The starting design is a 124-residue nanobody directed at the bacterial pilus assembly protein HicB. All structures and outcomes described here come from computation, and none has been measured in the lab.

HicB target: MKPIDAYHRWVEWSDSDQVYIGKCPDLITGIHGDDPVQVYKELGEVIQEVIDHFQRTGRELPPPRTRPMMEVS

Starting nanobody: QVQLQQSGGGLVQAGGSLRLSCAASGRFFSFYSIGWFRQAPGKEREFVGGIASFDGGTTYADSVRGRFTISRDDAKATVYLQMNSLKPEDTAVYYCATSKRALVRVDPRDYEIWGQGTQVTVSS

Predicted complex (target, then binder):
Amino acid sequence: MKPIDAYHRWVEWSDSDQVYIGKCPDLITGIHGDDPVQVYKELGEVIQEVIDHFQRTGRELPPPRTRPMMEVS
Amino acid sequence: QVQLQQSGGGLVQAGGSLRLSCAASGRFFSFYSIGWFRQAPGKEREFVGGIASFDGGTTYADSVRGRFTISRDDAKATVYLQMNSLKPEDTAVYYCATSKRALVRVDPRDYEIWGQGTQVTVSS
Repeated sequence: MKPIDAYHRWVEWSDSDQVYIGKCPDLITGIHGDDPVQVYKELGEVIQEVIDHFQRTGRELPPPRTRPMMEVS
Repeated sequence: QVQLQQSGGGLVQAGGSLRLSCAASGRFFSFYSIGWFRQAPGKEREFVGGIASFDGGTTYADSVRGRFTISRDDAKATVYLQMNSLKPEDTAVYYCATSKRALVRVDPRDYEIWGQGTQVTVSS
């Protein structure tokens, strides 16, 4: 299993911002755009960049703790 | 849709200090990494330093390390470049720019939105 596959990530529409937002709260602050397919692609690239940084610097990856259903509650 | 407005430049004597500001309009300021670049007449635009979006970590070019400090104020959507111990060779137009990348990048091509530039002149 690739390290990126251990982290919950998704794209959602934001009515208040009128854009799609790509989220991976364990690793990044976010990404946004008008095309949800492009946002999801860019989200993966940014997440992989962060994972590579942790591995390259010898830092332990954060445990994957984000559960989208629990965050709503 | 982010727009960047720069301020804080000017003329200063060698050994002096200046603080440059880069204020963002629009939303999602916290999603962006911010880079500072400079360009002296007849030279290529060079990386000065930056602040990463994912952890707020800062990176500096060797020529400014220890003299320049980058900080961000998310409430004001503003990034600052504090320049201390200024030298005549720091004279340049300084630019801030945003990147969707989570880490600081040194290549200007990784930055999408650029501020208008501000002149810093350091006299002897």

Residues are numbered sequentially along each chain, not by an antibody scheme. The nanobody's CDR1 lies across the target's strand residues V19, I21, I31 and H32 and the neighboring loops. CDR2 meets the target's helical V50, H53 and F54, while CDR3 faces the glutamates E42 and E49. Each mutant is built on, and compared with, the best design so far, called the reference.

## F28L+F31V

In CDR1, F28 packs against the target's D17, V19, I21 and H32, and F31 covers its I21 and the stretch from T29 to H32. What is the expected affinity change for F28L+F31V?

A large decrease. The model cannot place this mutant with confidence. Both replacements are hydrophobic but smaller, and may not fill the space the rings occupied.

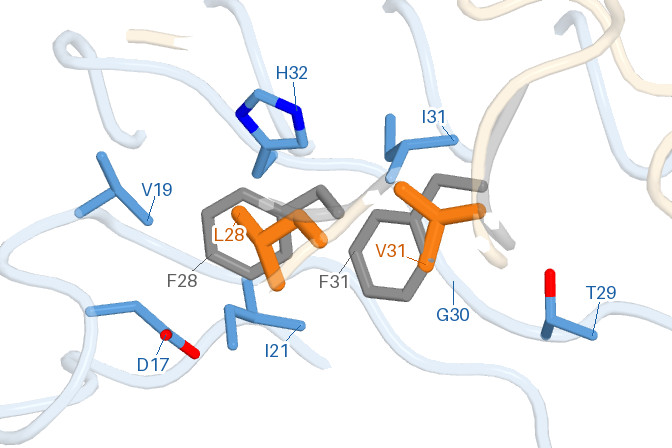
F28L and F31V near target D17, V19, I21 and T29 to H32, with old side chains in gray, new ones in orange and target residues in blue. In every panel, a dashed line is a polar contact in that particular model; only those that persist from model to model count as bonds in the text.

## S53G+A102R

S53 in CDR2 only grazes the target's T29, and A102 in CDR3 makes a backbone hydrogen bond to its E49. If the binder carried S53G+A102R, would its predicted binding get stronger?

No, it would weaken sharply, and no reliable pose emerges. Arginine might seem a natural partner for E49, but there may be too little room for it. Glycine could also loosen CDR2.

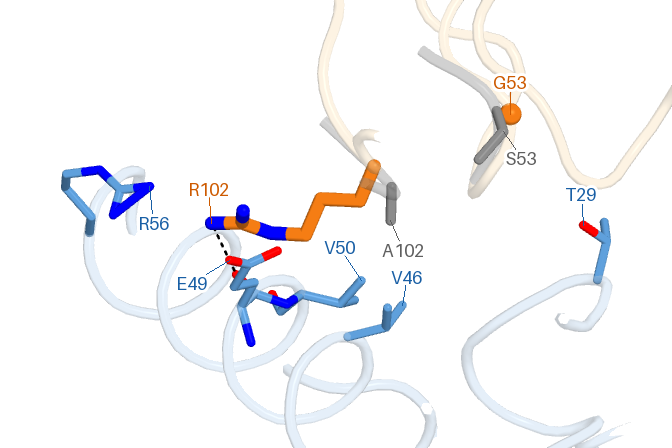
S53G and A102R beside target T29, V46, E49 and V50.

## R27D+F31Y

CDR1's R27 forms a salt bridge with the target's D17, while F31 rests on its I21 and T29 to H32. What should we expect R27D+F31Y to do to binding strength, if anything?

Probably weaken it. The new aspartate puts negative charge next to D17. Tyrosine keeps most of the ring's contacts but loses target I21, and the binder's S30 drops its backbone hydrogen bond to target T29. Either mutation could be responsible.

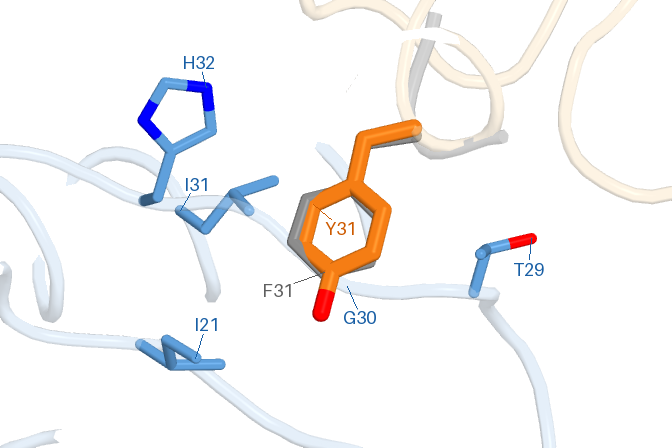
F31Y against target I21, T29, G30, I31 and H32.

## R27H+F31V

The same CDR1 positions change here: R27, paired with target D17, and F31, lying over the target's T29 to H32. Is R27H+F31V predicted to hold the target more tightly?

Seemingly not; its modelled grip loosens greatly, and the pose becomes uncertain. Mostly neutral histidine is a poor substitute in a salt bridge, and valine offers far less surface than phenylalanine.

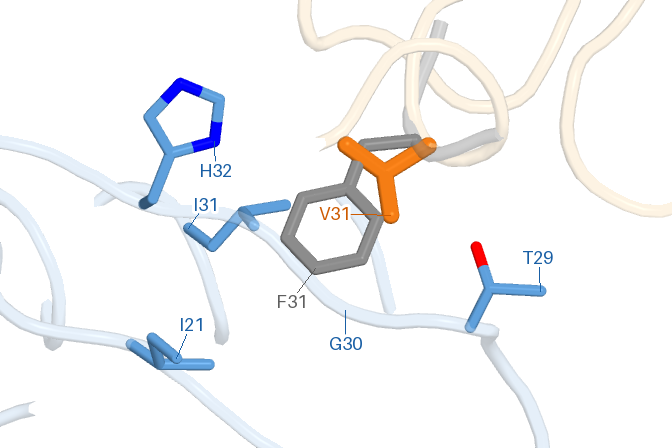
F31V with target I21 and T29 to H32.

## F54H+L103D

The binder's F54, in CDR2, packs on the target's V50, H53 and F54. L103 in CDR3 leans on target E49 and H53. Relative to the reference, is F54H+L103D a tighter or a looser predicted binder?

Much looser. Histidine keeps only target V50. Aspartate still touches H53 and finds a salt bridge with target R56, but sits close to the like-charged E49. Although the binder's R101 also gains a salt bridge to E49, the new pairings apparently cannot offset lost packing and repulsion.

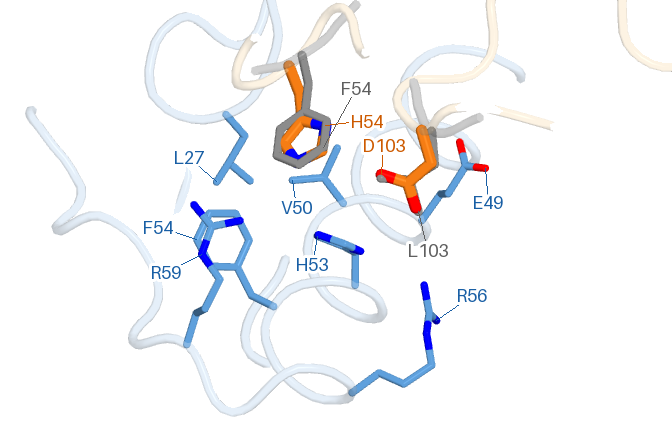
F54H and L103D among target E49, V50, H53, F54 and R56.

## F28I+R101H

F28 spans the target's D17, V19, I21 and H32, and R101 in CDR3 packs along its E49. Which direction does predicted affinity move with F28I+R101H?

Steeply downward. Histidine still packs on E49, but isoleucine reaches only D17 and H32. Losing the hydrophobic V19 and I21 is a plausible cause, though reduced positive charge on CDR3 may contribute.

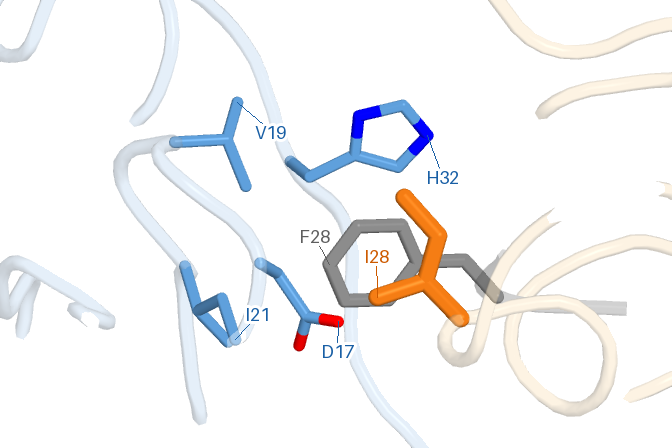
F28I facing target D17, V19, I21 and H32.

## F28T+F31N

The binder's F28 and F31 share the target's I21 and H32 as packing partners. What affinity change is expected from F28T+F31N?

A large decrease, with no trustworthy pose. Small polar side chains are probably ill suited to covering this partly hydrophobic strand surface.

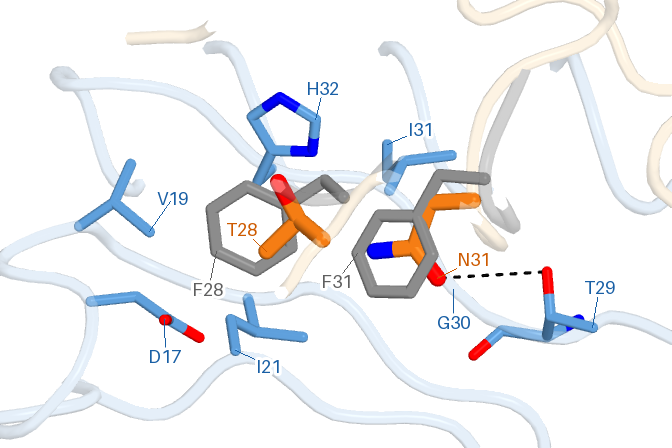
F28T and F31N near target D17, V19, I21 and T29 to H32.

## K100R+R105K

In CDR3, K100 makes a salt bridge with target E42, and R105 makes one with target E49. Would K100R+R105K strengthen the predicted binding?

Yes, and this mutant becomes the reference. R100 keeps the E42 salt bridge, packs against that glutamate and hydrogen bonds to the backbone of target H32. K105 still pairs with E49, though the binder's A102 loses its backbone bond there. Arginine's broad, hydrogen-bonding tip at 100 is the likeliest source of the gain, but neither mutation is tested alone.

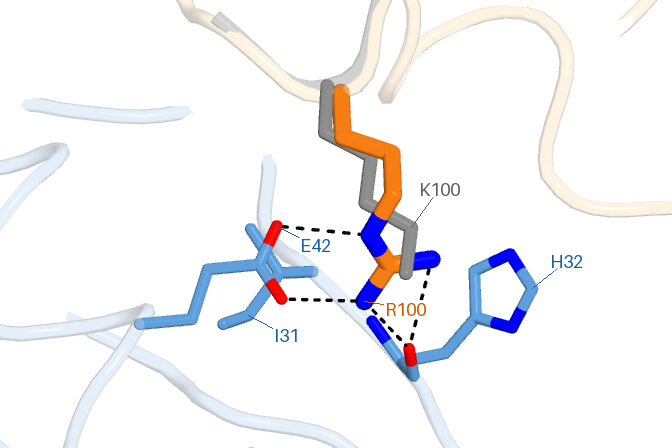
K100R beside target I31, H32 and E42.

## F54L+K105L

The binder's F54 sits against target V50, H53 and F54, and its new K105 pairs with target E49. What would F54L+K105L be expected to do to binding?

Probably weaken it a great deal. Leucine at 54 retains only V50, as histidine did, suggesting that hydrophobicity alone cannot replace the phenyl ring. Leucine at 105 gives up the salt bridge and hardly reaches E49.

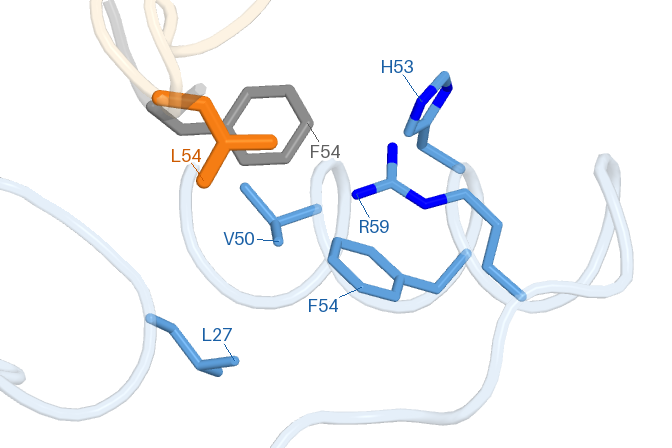
F54L near target V50, H53 and F54.

## F54I+A102R

The binder's F54 packs on the target helix, and A102 now just brushes the target's V46, E49 and V50. Does F54I+A102R hold on more tightly in the model?

Seemingly not; the predicted grip is far looser and the placement unreliable. Both mutants with A102R lack a convincing pose, which hints at crowding, although here the ring at 54 is gone too.

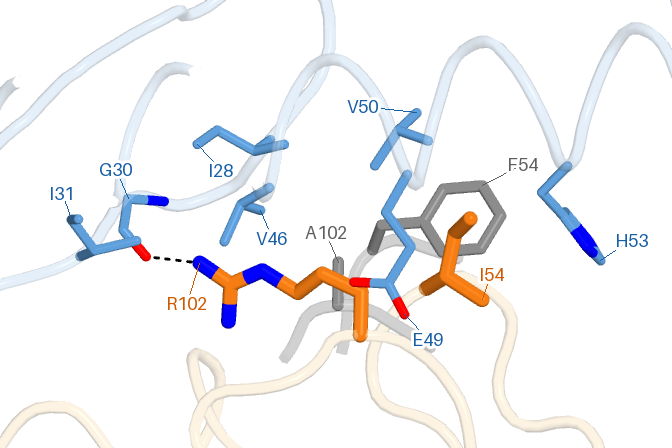
F54I and A102R around target V46, E49, V50 and H53.

## R27E+S53G

R27 pairs with the target's D17, and S53 lightly touches its T29. Is R27E+S53G predicted to bind more tightly or more loosely than the reference?

Far more loosely. Glutamate still packs on D17, but attraction has presumably turned to repulsion. Glycine stays in slight contact with T29, while its neighbor, the binder's F54, loses target H53, perhaps because the loop shifts. A102 regains its backbone bond to target E49, without rescuing the result.

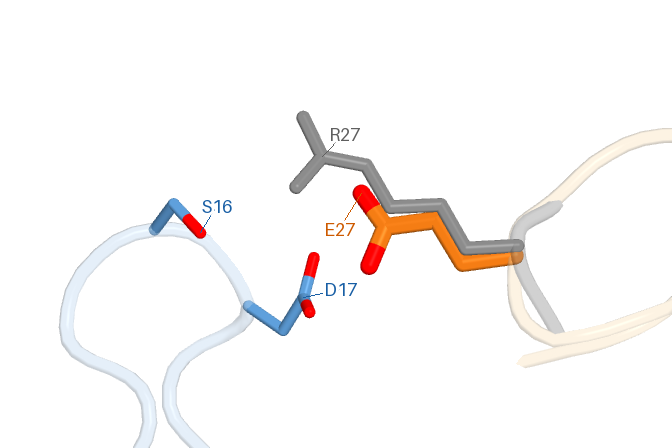
R27E next to target S16 and D17.

## F31D+R100K

F31 covers target I21 and T29 to H32, while R100 links the target's E42 and H32 backbone. Which way does computed affinity move with F31D+R100K?

Far downward. Aspartate hydrogen bonds to H32 but packs only on G30, and lysine keeps just the E42 salt bridge. Elsewhere, the binder's A102 recovers its bond to target E49, and R101 loses a salt bridge it makes with target E45 in the reference. Lysine at 100 was in the starting design, so lost aromatic packing may be the heavier cost.

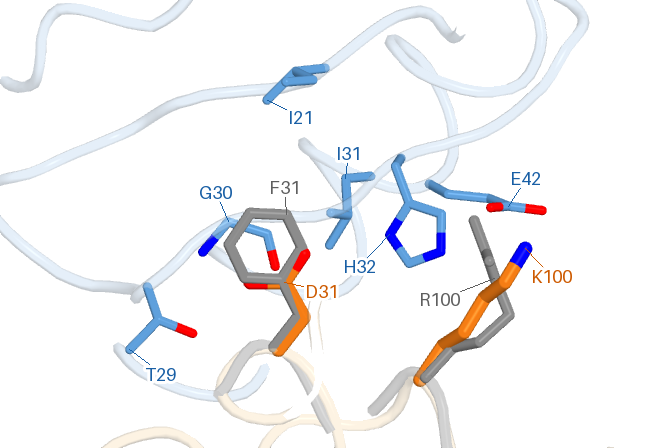
F31D and R100K with target I21, T29 to H32 and E42.

## Y32W+L103Y

CDR1's Y32 hydrogen bonds to and packs on the target's H32, and L103 rests on its E49 and H53. What is the expected affinity change for Y32W+L103Y?

A large decrease, and the model finds no dependable pose. Both side chains grow, so one or both may not fit. Tryptophan also lacks tyrosine's hydroxyl.

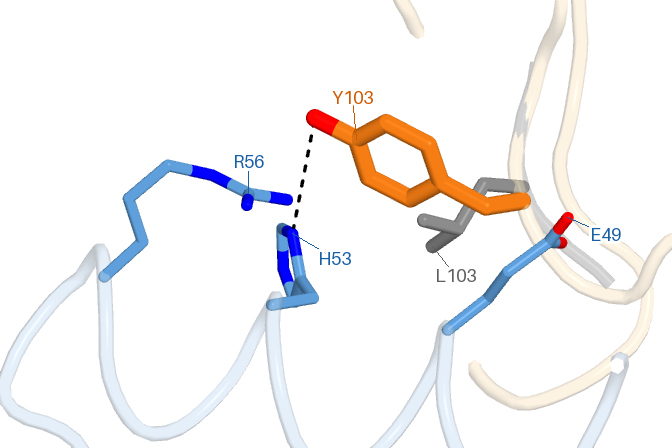
L103Y near target E49, H53 and R56.

## F28L+R101Y

F28 packs on the target's D17, V19, I21 and H32. In the reference, R101 packs on target E49 and forms salt bridges with E45 and E49. If the binder carried F28L+R101Y, would predicted binding get stronger?

No, it would weaken substantially. Like isoleucine, leucine at 28 misses V19 and I21, suggesting that it takes a ring to span this patch. Tyrosine packs on E49 but brings no charge, and the binder's S30 loses its bond to target T29.

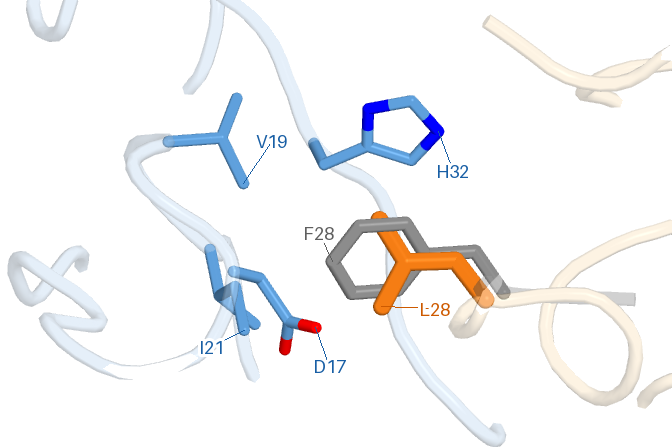
F28L with target D17, V19, I21 and H32.

## S30P+R100N

S30 in CDR1 makes a backbone hydrogen bond to target T29, and R100 engages target E42 and H32. What would you expect S30P+R100N to do to binding strength?

Probably weaken it. Proline, which has no backbone NH, merely brushes T29. Asparagine is short and neutral, and makes only glancing contact with target I31, E42 and V46. Both losses of polar bonding could matter.

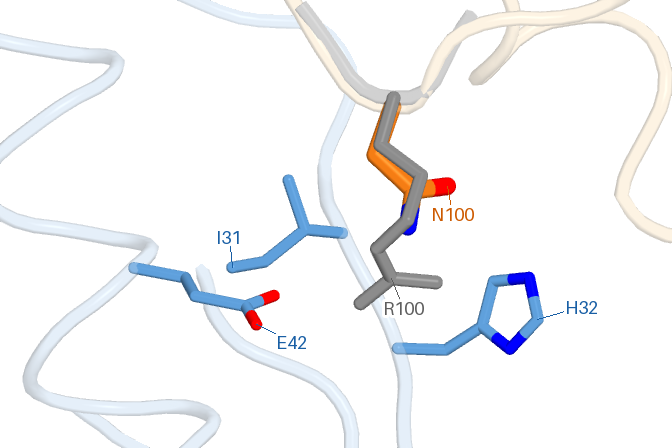
R100N facing target I31, H32 and E42.

## R27G+Y32D

The binder's R27 pairs with target D17, and its Y32 bonds to and packs on target H32. Is R27G+Y32D expected to grip the target more tightly?

Seemingly not; its predicted hold is much weaker. Glycine makes no consistent contact, and aspartate scarcely reaches H32. CDR1 likely loses support on both sides of its phenylalanines.

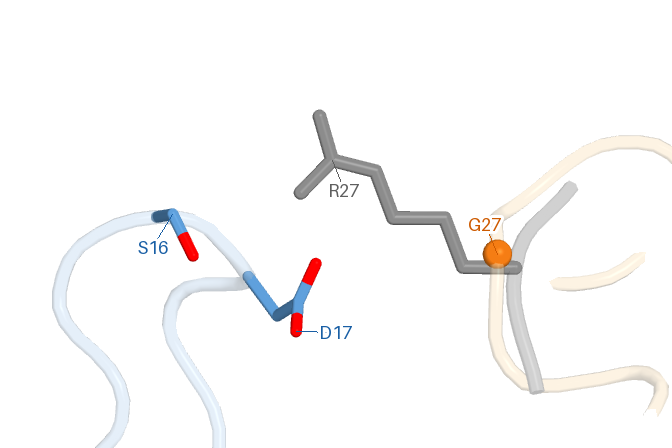
R27G beside target S16 and D17.

## R101K+L103V

R101 forms salt bridges with the target's E45 and E49, and L103 packs on its E49 and H53. Relative to the reference, is R101K+L103V a tighter or a looser predicted binder?

Tighter, so both mutations are kept. Valine now packs on target V50 and H53, trading a charged neighbor for a hydrophobic one, which may suit it better. Lysine stays positive and packs on E49 but shows no salt bridges, so its contacts do not explain the gain.

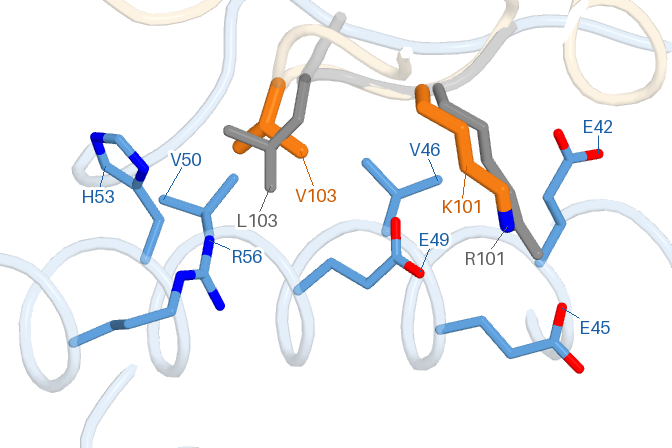
R101K and L103V along target E45, E49, V50 and H53.

## The resulting design

The best design overall carries K100R+R101K+L103V+R105K, all in CDR3. It is predicted to bind far better than the start, with a confidently modelled interface.

Final nanobody: QVQLQQSGGGLVQAGGSLRLSCAASGRFFSFYSIGWFRQAPGKEREFVGGIASFDGGTTYADSVRGRFTISRDDAKATVYLQMNSLKPEDTAVYYCATSRKAVVKVDPRDYEIWGQGTQVTVSS

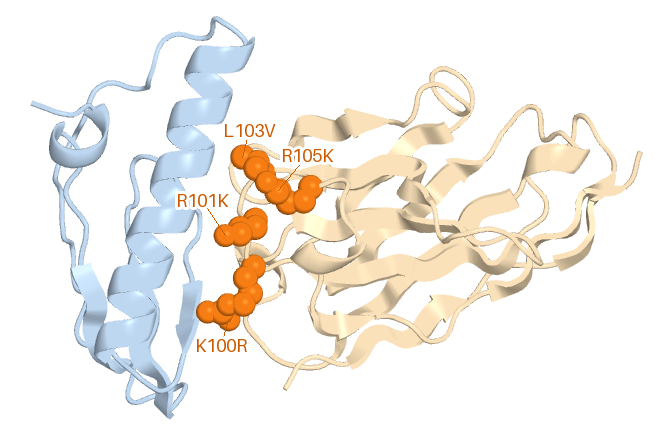
The final complex, with the target in pale blue, the binder in pale orange and side chains that differ from the start as orange spheres.

## What HicB wants from a binder

Because the mutations come in pairs, preferences at single positions are inferences. The predictions favor phenylalanine at binder positions 28 and 31 to cover the target's strands, and at 54 to meet its V50, H53 and F54. Around these rings, they favor keeping R27 opposite target D17, S30 bonded to target T29 and Y32 bonded to target H32. The binder's D55 pairs with target R59 in both the starting and final designs, but is never varied.

In CDR3, the predictions favor positive charge facing the target's glutamates: arginine at 100 to link E42 and the H32 backbone, and lysines at 101 and 105 beside E49. Between them, small nonpolar residues fare best, with alanine at 102 and valine at 103.

The changes to avoid, on these predictions, are replacing the phenylalanines, placing acids near target D17 or E49, adding bulk at binder positions 32, 102 or 103, and putting proline at 30 or glycine at 53.